Q: The target is a bacterial HicB family protein, and the binder is a nanobody. Residues are numbered sequentially along each chain shown.

Target sequence: MKEYAAIVTREEAWYVALNPDTGVASQGASVENALENLEEALSLYLEETDDDQPESTGPSLLTTVKV

Starting nanobody, the first template: QVQLVESGGGLVQAGGSLRLSCAASGNFYGHHNVGWYRQTPGSQRELVATITIIGGRLAGNTNYVDSVKGRFTISGDNAKNTVYLQMSSLKPEDTAVYYCNLLEVTDSGTGYPAYWGQGTQVTVSS

Backbone model:
């Protein structure tokens, strides 16, 4: 099982889940739904781009800074 | 930039059907998610359905919110750069302005800034 990064943001009354390595994104009515939709969309992406698949690199840190 | 224009709304009796169209000004380049949304006055816009675009083509992975599952179908026609929302078994609570929008990823990892069109009004009479 390969793991891929996902960033979830709130938009109005729905959620957007994004894989930052590929730019594939999906939406859902909840965080879990958005992630499920992303998983499906990313699976389709990986099938179509088999020769250029992004590598799964394991856990990463996502954080914010103030400006 | 791809712009999306909604059409196909109108007045229909409860139980009736409509098909909305979401026409793109250009190709669905890249990896996108096209969504249909709806809004009543005074409320937040809510997600209705999504369809995934991979490699500039509509991939057919579709998702729906619970309130429309089994009644609405999102689909696309790659040759026309158009996404459709087929609405069946319409209810008065489906009355809203319907919008389509494209989710593009910015360099900062956020969705493309919302560029909302005028939408298309759907009115379901009881």
């Amino acid at each position: 099982m390969k793991e891929y990064a996902a960033i979830v943001t709130r938009e109005e009354a729905w959620y957007v889940a994004l894989n930052p390595d590929t730019g594939v994104a999906s939406q859902g009515a909840s965080v879990e739904n958005a992630l499920e939709n992303l998983e499906e969309a990313l699976s389709l992406y990986l099938e179509e781009t088999d020769d250029d698949q992004p590598e799964s690199t394991g856990p990463s840190l996502l954080t914010t800074v103030k400006v | 930039q791809v712009q999306l224009v909604e059409s196909g709304g109108g007045l229909v009796q409860a139980g009736g059907s409509l098909r909305l169209s979401c026409a793109a000004s250009g190709n669905f380049y890249g990896h996108h998610n096209v969504g249909w949304y709806r809004q009543t006055p005074g409320s937040q816009r809510e997600l209705v359905a999504t369809i995934t675009i991979i490699g500039g083509r509509l991939a057919g992975n579709t998702n729906y919110v619970d309130s429309v599952k089994g009644r609405f179908t999102i689909s696309g026609d790659n040759a026309k750069n158009t996404v459709y929302l087929q609405m069946s078994s319409l209810k008065p609570e489906d009355t809203a302005v319907y919008y389509c929008n494209l989710l593009e990823v910015t360099d900062s990892g956020t969705g493309y800034p919302a560029y909302w069109g005028q939408g298309t009004q759907v009115t379901v009479s009881s």

A: All structures and outcomes here are computed, not measured: each effect on binding is inferred from how a structure prediction model rates the interface.

Q: The first candidate combines Gly35Asn in CDR1, Gly55Ser in CDR2 and Leu103Ile in CDR3. What do the old residues touch, and what happens?

A: No contacts can be assigned to the old residues, because the model does not settle on a placement for the template. The candidate is a poorer predicted binder, so the template stays. Its placement is equally unsettled, so the contacts cannot explain the drop or divide it among the three substitutions.

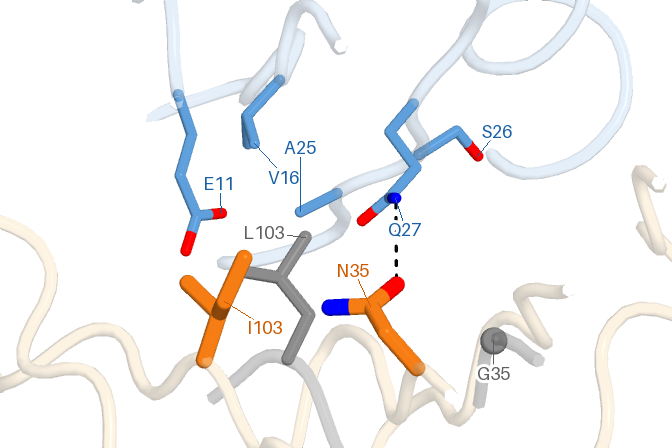
Binder substitutions Leu103Ile and Gly35Asn near target Glu11, Val16, Ala25, Ser26 and Gln27, with old side chains gray, new ones orange and target residues blue. Only one of the repeated predictions is pictured each time, with dashes for its possible hydrogen bonds; only those that persist from model to model count as bonds in the text.

Q: Next come Asn33Leu and Gly35Ile in CDR1, with Leu103Asp in CDR3, on the same template. The old contacts are still undefined. Does this trade of polar and greasy groups help?

A: The combination is predicted to destabilize the complex, and it is not carried forward. The new residues have no reliable contacts either. One plausible inference is that a charged Asp is a poor stand-in for greasy Leu103, but the three substitutions are not separated.

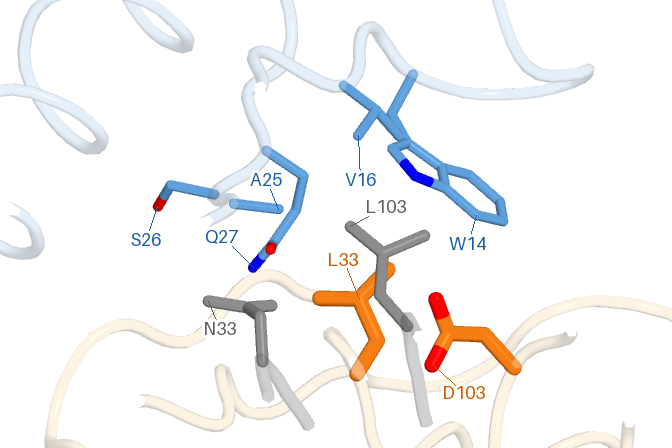
Binder substitutions Asn33Leu and Leu103Asp near target Trp14, Val16, Ala25, Ser26 and Gln27.

Q: The next candidate pairs Asn33Ser in CDR1 with Thr110Ser in CDR3. Both new side chains are small and polar, and the old ones have no dependable contacts. How does it fare?

A: Predicted binding is essentially unchanged, and the template is kept. The placement remains undefined. Both substitutions preserve polarity, which may be why little changes.

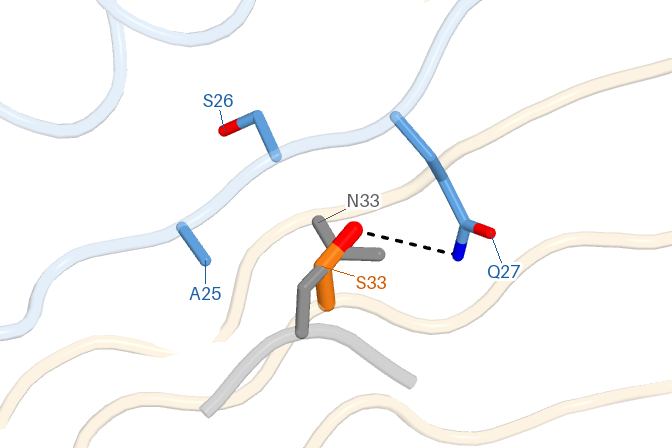
Binder substitution Asn33Ser near target Ala25, Ser26 and Gln27.

Q: Now Asn33His in CDR1, Thr52Val in CDR2 and Leu103Ile in CDR3, again from the starting sequence and without defined old contacts?

A: This is a poorer predicted binder, and the template stands. With no settled placement before or after, the contacts give no reason. His is bulkier than Asn and Val lacks Thr's hydroxyl, but neither change can be singled out.

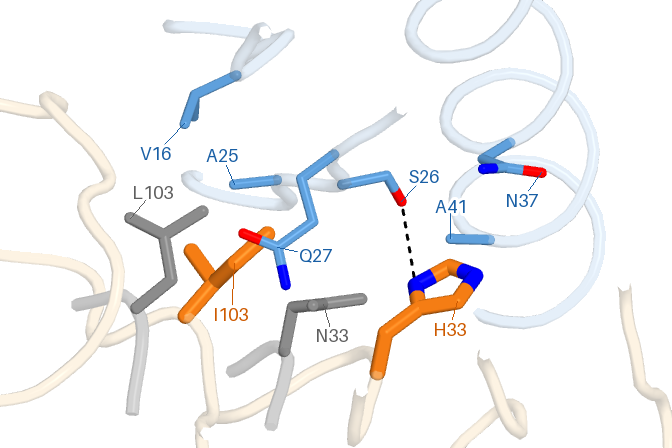
Binder substitutions Asn33His and Leu103Ile near target Val16, Ala25, Ser26, Gln27, Asn37 and Ala41.

Q: Two CDR2 substitutions follow: Thr52Ser and Gly55Leu. Neither old residue has an assignable contact. What does the pair do?

A: It is predicted to stabilize the complex and becomes the new template. A usable placement now appears: Leu55 packs against Tyr45, Glu48 and Thr49 on a target helix, while Ser52 makes only marginal contact with Ser26 and Ala41. Leu probably helps by offering a greasy surface that Gly lacks, though the pair is not tested apart.

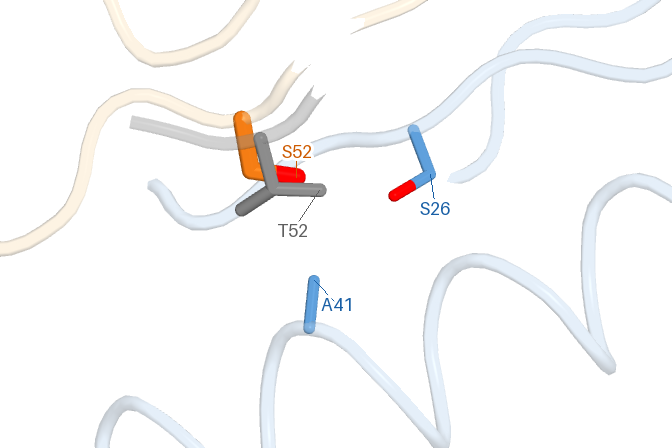
Binder substitution Thr52Ser near target Ser26 and Ala41.

Q: On this template, Asn33 hydrogen-bonds to the target's Gln27. What if Asn33Ser is made alone?

A: Predicted binding stays about level, so Asn33 is retained. Ser33 also hydrogen-bonds to Gln27. Keeping that polar contact is a likely reason the smaller side chain is tolerated.

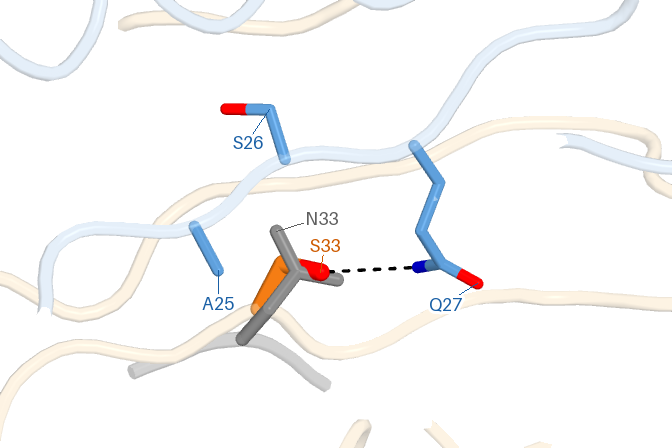
Binder substitution Asn33Ser near target Ala25, Ser26 and Gln27.

Q: Next is Asn33Met with two CDR3 substitutions, Gly111Ile and Pro113Tyr. Asn33 bonds to Gln27, Gly111 lightly touches Thr9, Glu11 and Val16, and Pro113 grazes Glu11 and Trp14. The result?

A: Predicted binding is weaker, and the template remains. The model no longer gives a dependable placement, so none of the three new residues has a contact to report. Met cannot readily replace Asn's hydrogen bond, which may contribute, but the two bulkier CDR3 residues could matter as well.

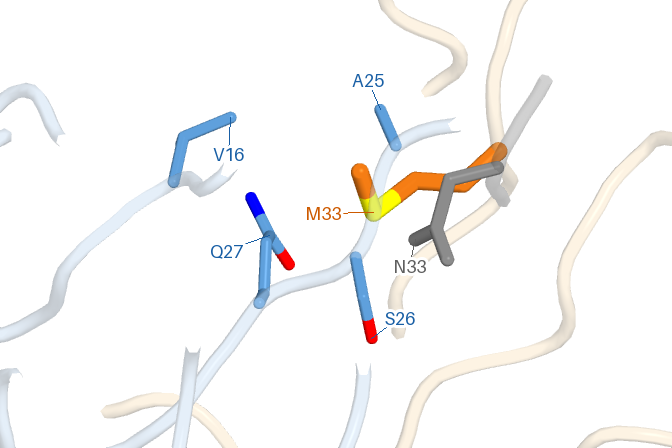
Binder substitution Asn33Met near target Val16, Ala25, Ser26 and Gln27.

Q: Ile54 in CDR2 packs against the target's Tyr45. What does Ile54Val do by itself?

A: It is a poorer predicted binder, so Ile54 stays. Val54 packs against Leu44 instead of Tyr45. The likely cause is size: Val is still greasy but is one carbon shorter.

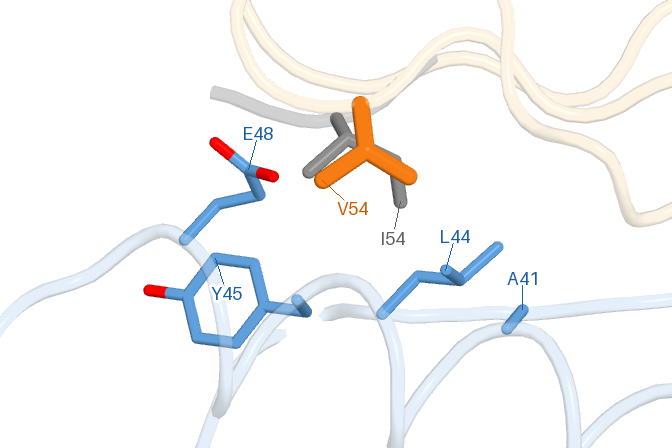
Binder substitution Ile54Val near target Ala41, Leu44, Tyr45 and Glu48.

Q: The next candidate joins Ile54Thr and Leu55Val in CDR2 to Gly111Ser in CDR3. Ile54 packs on Tyr45, Leu55 on Tyr45, Glu48 and Thr49, and Gly111 brushes Thr9, Glu11 and Val16. What follows?

A: The complex is predicted to be strongly destabilized, and nothing is carried forward. The placement becomes unreliable, leaving no contacts to compare. Shrinking two greasy CDR2 side chains, one of them to a polar residue, plausibly weakens the hold on the helix, but the share owed to each substitution is unknown.

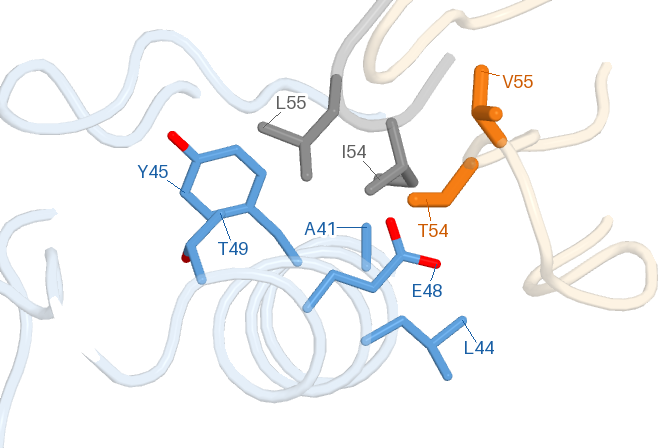
Binder substitutions Ile54Thr and Leu55Val near target Ala41, Leu44, Tyr45, Glu48 and Thr49.

Q: Gly109 in CDR3 lightly touches the target's Ile7 and Leu18. How does Gly109Arg score alone?

A: Predicted binding is weaker, and Gly109 is kept. Arg109 finds no steady target contact. Elsewhere, the binder's Asn33 gains packing on Ser26, Leu47 shifts from Gln27 to Ala29, Asn101 gains a hydrogen bond to Gln27, and Leu55 loses Glu48. A long, charged side chain probably suits the greasy surroundings of Ile7 and Leu18 badly.

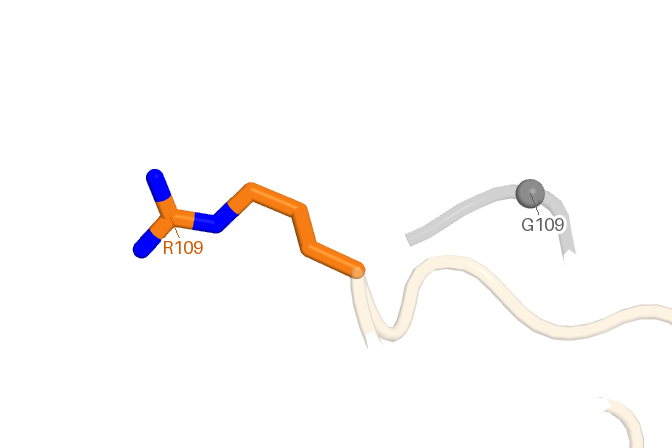
Binder substitution Gly109Arg, with the old binder laid onto the new pose and no target residue close enough to be drawn.

Q: His31 in CDR1 has no steady target contact. What does His31Asn change?

A: It is a better predicted binder and becomes the new template. Asn31 hydrogen-bonds to the backbone of the target's Thr22 and packs on Val24 and Tyr45. Asn63 also gains a hydrogen bond to Glu40, while Leu55 loses its packing on Glu48. The compact, polar amide of Asn seems to fit this spot better than the His ring.

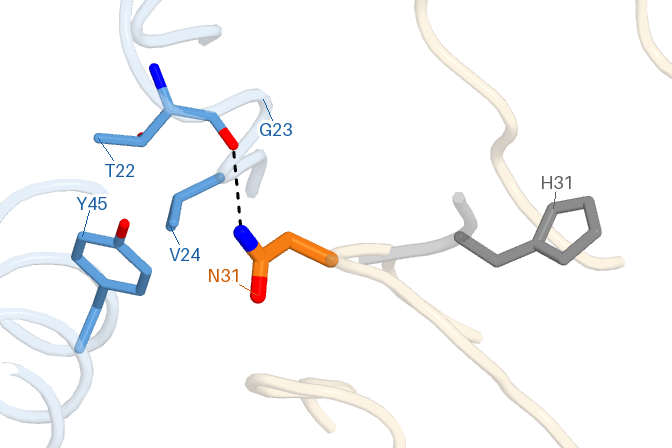
Binder substitution His31Asn near target Thr22, Gly23, Val24 and Tyr45, with the old binder laid onto the new pose.

Q: From there, Val34Met in CDR1 is combined with Leu103Val and Tyr112His in CDR3. Val34 grazes Gln27, Leu103 packs on Val16 and Gln27, and Tyr112 has no steady contact. Which way does it go?

A: The candidate is predicted to destabilize the complex, so the template holds. Met34 and Val103 keep their predecessors' contacts, and His112 only skims Glu11 and Leu18. The binder's Tyr37 gains a hydrogen bond to Trp14 and packing on Gln27, and Ile54 gains Ala41. Against that, Arg45 and Leu47 lose packing on Trp14, and Asn63 loses its bond to Glu40. Those losses may outweigh the gains, but no single substitution can be blamed.

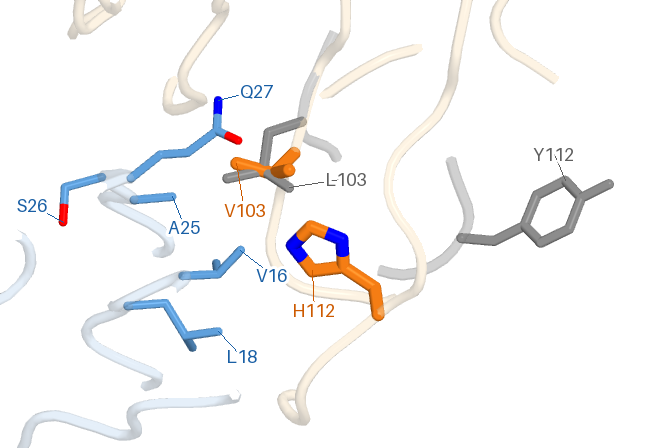
Binder substitutions Leu103Val and Tyr112His near target Val16, Leu18, Ala25, Ser26 and Gln27.

Q: Now Asn33Ser is paired with Tyr112His. Asn33 hydrogen-bonds to Gln27 and to the backbone of Ala25, and also packs on Ala25. Tyr112 still has no steady contact. Does the pair hold up?

A: It is a poorer predicted binder and is dropped. Ser33 keeps the Gln27 bond but loses Ala25, and His112 merely grazes Glu11. Leu55 regains Glu48, while Asn63 loses Glu40. Ser's smaller reach may explain the lost Ala25 contacts, but the overall drop belongs to the pair.

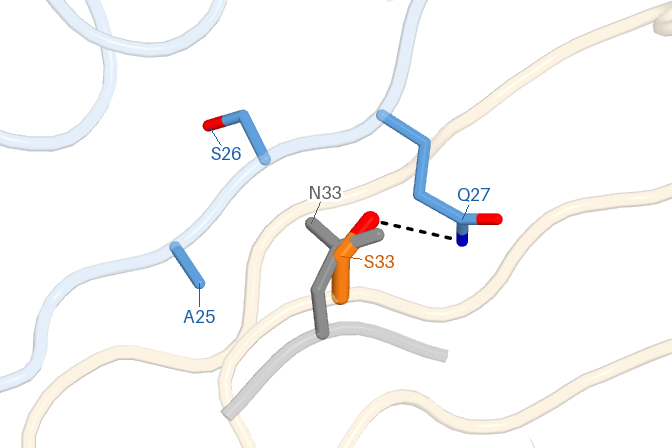
Binder substitution Asn33Ser near target Ala25, Ser26 and Gln27.

Q: Leu103Val can also be tried alone. Leu103 packs on Val16 and Gln27. What is the effect?

A: Predicted binding is weaker, and Leu103 stays. Val103 packs on the same two target residues, so its own contacts do not explain the loss. Around it, Arg45 and Leu47 lose Trp14, and Leu47 also loses Gln27. Meanwhile Tyr37 bonds to Trp14, Asn101 bonds to Gln27, and Ile54 packs on Ala41. Val's smaller size may leave the loop less well supported, but this is tentative.

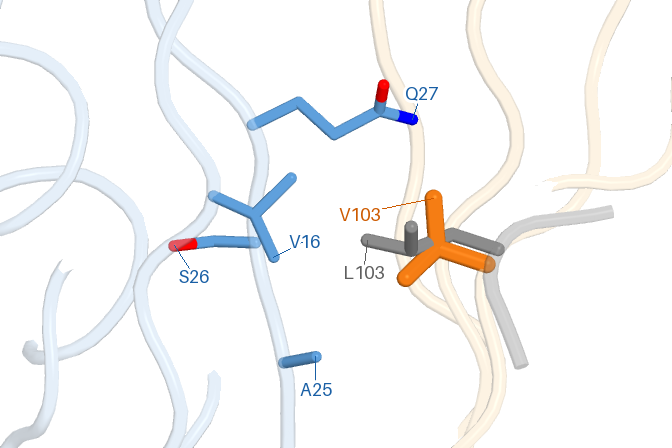
Binder substitution Leu103Val near target Val16, Ala25, Ser26 and Gln27.

Q: Three CDR3 substitutions come next: Val105Ala, Thr110Tyr and Pro113Asp. Val105 packs on Leu18, Thr110 only grazes Thr9, and Pro113 has no steady contact. What is the verdict?

A: The trio is predicted to stabilize the complex and becomes the new template. Tyr110 packs on Ile7 and Pro20, Ala105 packs on Gly23, and Asp113 still touches nothing steadily. Tyr37 bonds to Trp14 and packs on Gln27, and Asn101 bonds to Gln27. In exchange, Leu47 loses Trp14 and Gln27, and Asn61 loses a bond to Glu40. Tyr110's broad aromatic surface is a plausible contributor, but the three are not separated.

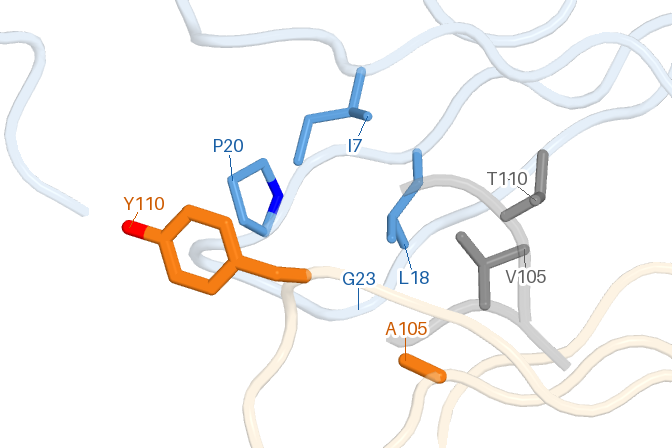
Binder substitutions Thr110Tyr and Val105Ala near target Ile7, Leu18, Pro20 and Gly23, with the old binder laid onto the new pose.

Q: On this template, Asn33 bonds to Gln27 and the backbone of Ala25, and packs on Ala25 and Ser26. What does Asn33Ser do here?

A: There is no meaningful change in predicted binding, so Asn33 remains. Ser33 gives up Ala25 but still bonds to Gln27 and packs on it and on Ser26. Leu47 also gains Ala29. The retained polar contact with Gln27 again seems to be enough.

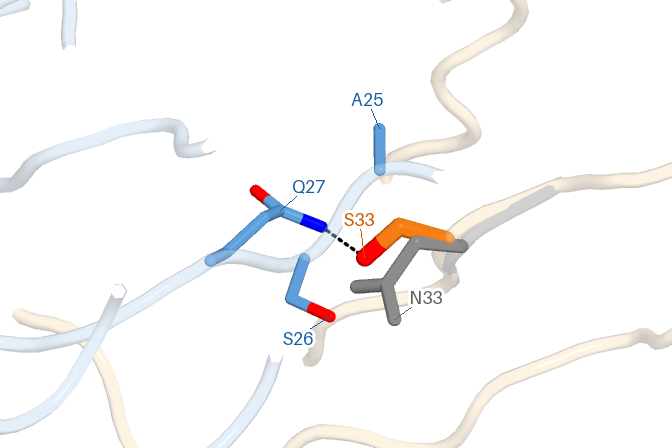
Binder substitution Asn33Ser near target Ala25, Ser26 and Gln27.

Q: Another CDR3 trio is Ala105Gly, Gly111Leu and Tyr112Asp. Ala105 packs on Gly23, and Gly111 grazes Leu18. Tyr112 now packs on Thr9, Glu11 and Val16 and hydrogen-bonds to Glu11. How does it compare?

A: It is a much poorer predicted binder, and the template is unchanged. Asp112 has no steady contact, Gly105 barely reaches Gly23, and Leu111 only brushes Glu11. Asn33 loses packing on Ala25 and Ser26, and Tyr37 loses its bond to Trp14, although Leu47 gains Trp14 and Gln27 and Asn61 gains Ala41. Replacing an aromatic ring with a negative charge near acidic Glu11 is a likely problem, though not an isolated one.

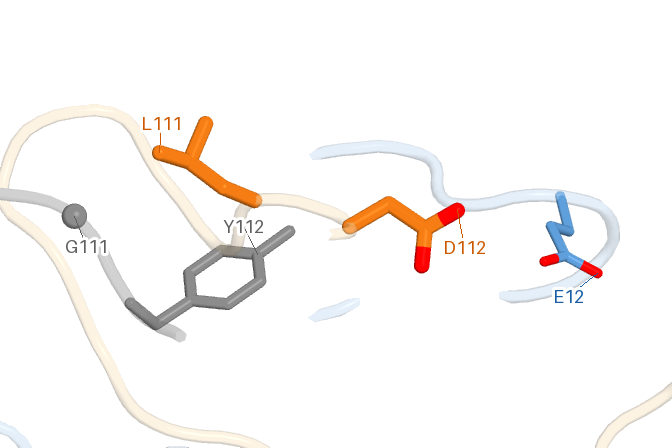
Binder substitutions Tyr112Asp and Gly111Leu near target Glu12, with the old binder laid onto the new pose.

Q: Then there is Leu55Ala in CDR2 with Tyr112His in CDR3. Leu55 packs on Tyr45, and Tyr112 has the contacts just described. What is predicted?

A: Predicted binding is weaker, so neither is adopted. Ala55 loses Tyr45 and only grazes Glu48. His112 keeps Thr9, Val16 and the Glu11 bond, but no longer packs on Glu11. Ile54 also loses Leu44. Ala is probably too small to cover Tyr45, though His112 may share the cost.

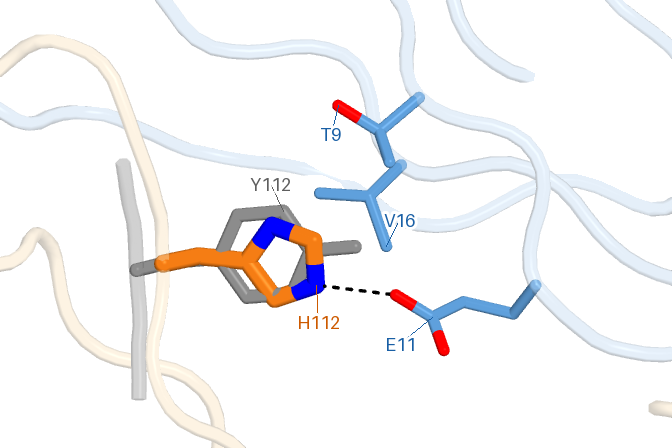
Binder substitution Tyr112His near target Thr9, Glu11 and Val16.

Q: Which design ends up best, and what does it carry?

A: The best is the last template, with His31Asn, Thr52Ser, Gly55Leu, Val105Ala, Thr110Tyr and Pro113Asp. It is a far better predicted binder than the start, and its modelled interface is moderately confident.

Final nanobody: QVQLVESGGGLVQAGGSLRLSCAASGNFYGNHNVGWYRQTPGSQRELVATISIILGRLAGNTNYVDSVKGRFTISGDNAKNTVYLQMSSLKPEDTAVYYCNLLEATDSGYGYDAYWGQGTQVTVSS

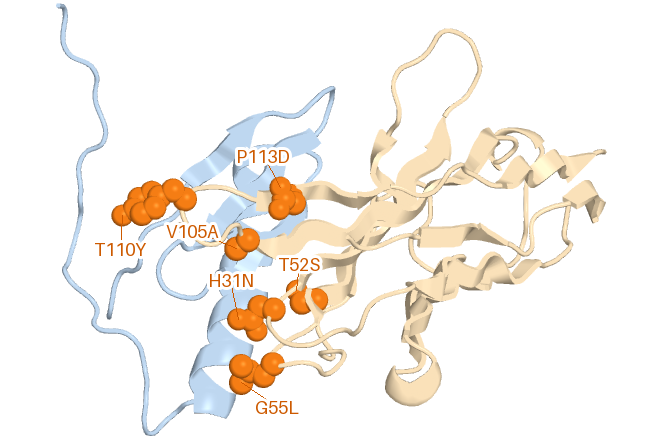
The whole final complex, with the target pale blue, the binder pale orange and the side chains that differ from the start shown as orange spheres.

Q: So what does this target want from a binder?

A: The predictions favor greasy side chains in CDR2 facing the target helix around Leu44 and Tyr45. Ile54 is best left alone, since even Val scores worse. Leu55 looks valuable, although it arrives with Ser52 and its smaller replacements are tested only in combinations.

In CDR1, position 31 favors Asn, which reaches the Thr22 backbone, Val24 and Tyr45. Position 33 favors a small polar residue that can bond to Gln27: Asn and Ser score alike when exchanged alone, while Leu, His and Met appear only in losing combinations.

In CDR3, Leu103 is worth keeping against Val16 and Gln27, since Val alone scores worse. Aromatic residues look useful at 110, beside Ile7 and Pro20, and at 112, beside Thr9, Glu11 and Val16, but neither is isolated. Gly109 should not become Arg, and larger residues at 111 appear only in losing combinations.

The framework contributes too: Arg45 forms a salt bridge with Glu12, Tyr37 bonds to Trp14 and Gln27, and Asn63 bonds to Asn37 and Glu40. In short, the predictions favor greasy or aromatic cover for the exposed greasy patches, polar partners for Gln27, and positive charge only where an acidic residue can meet it.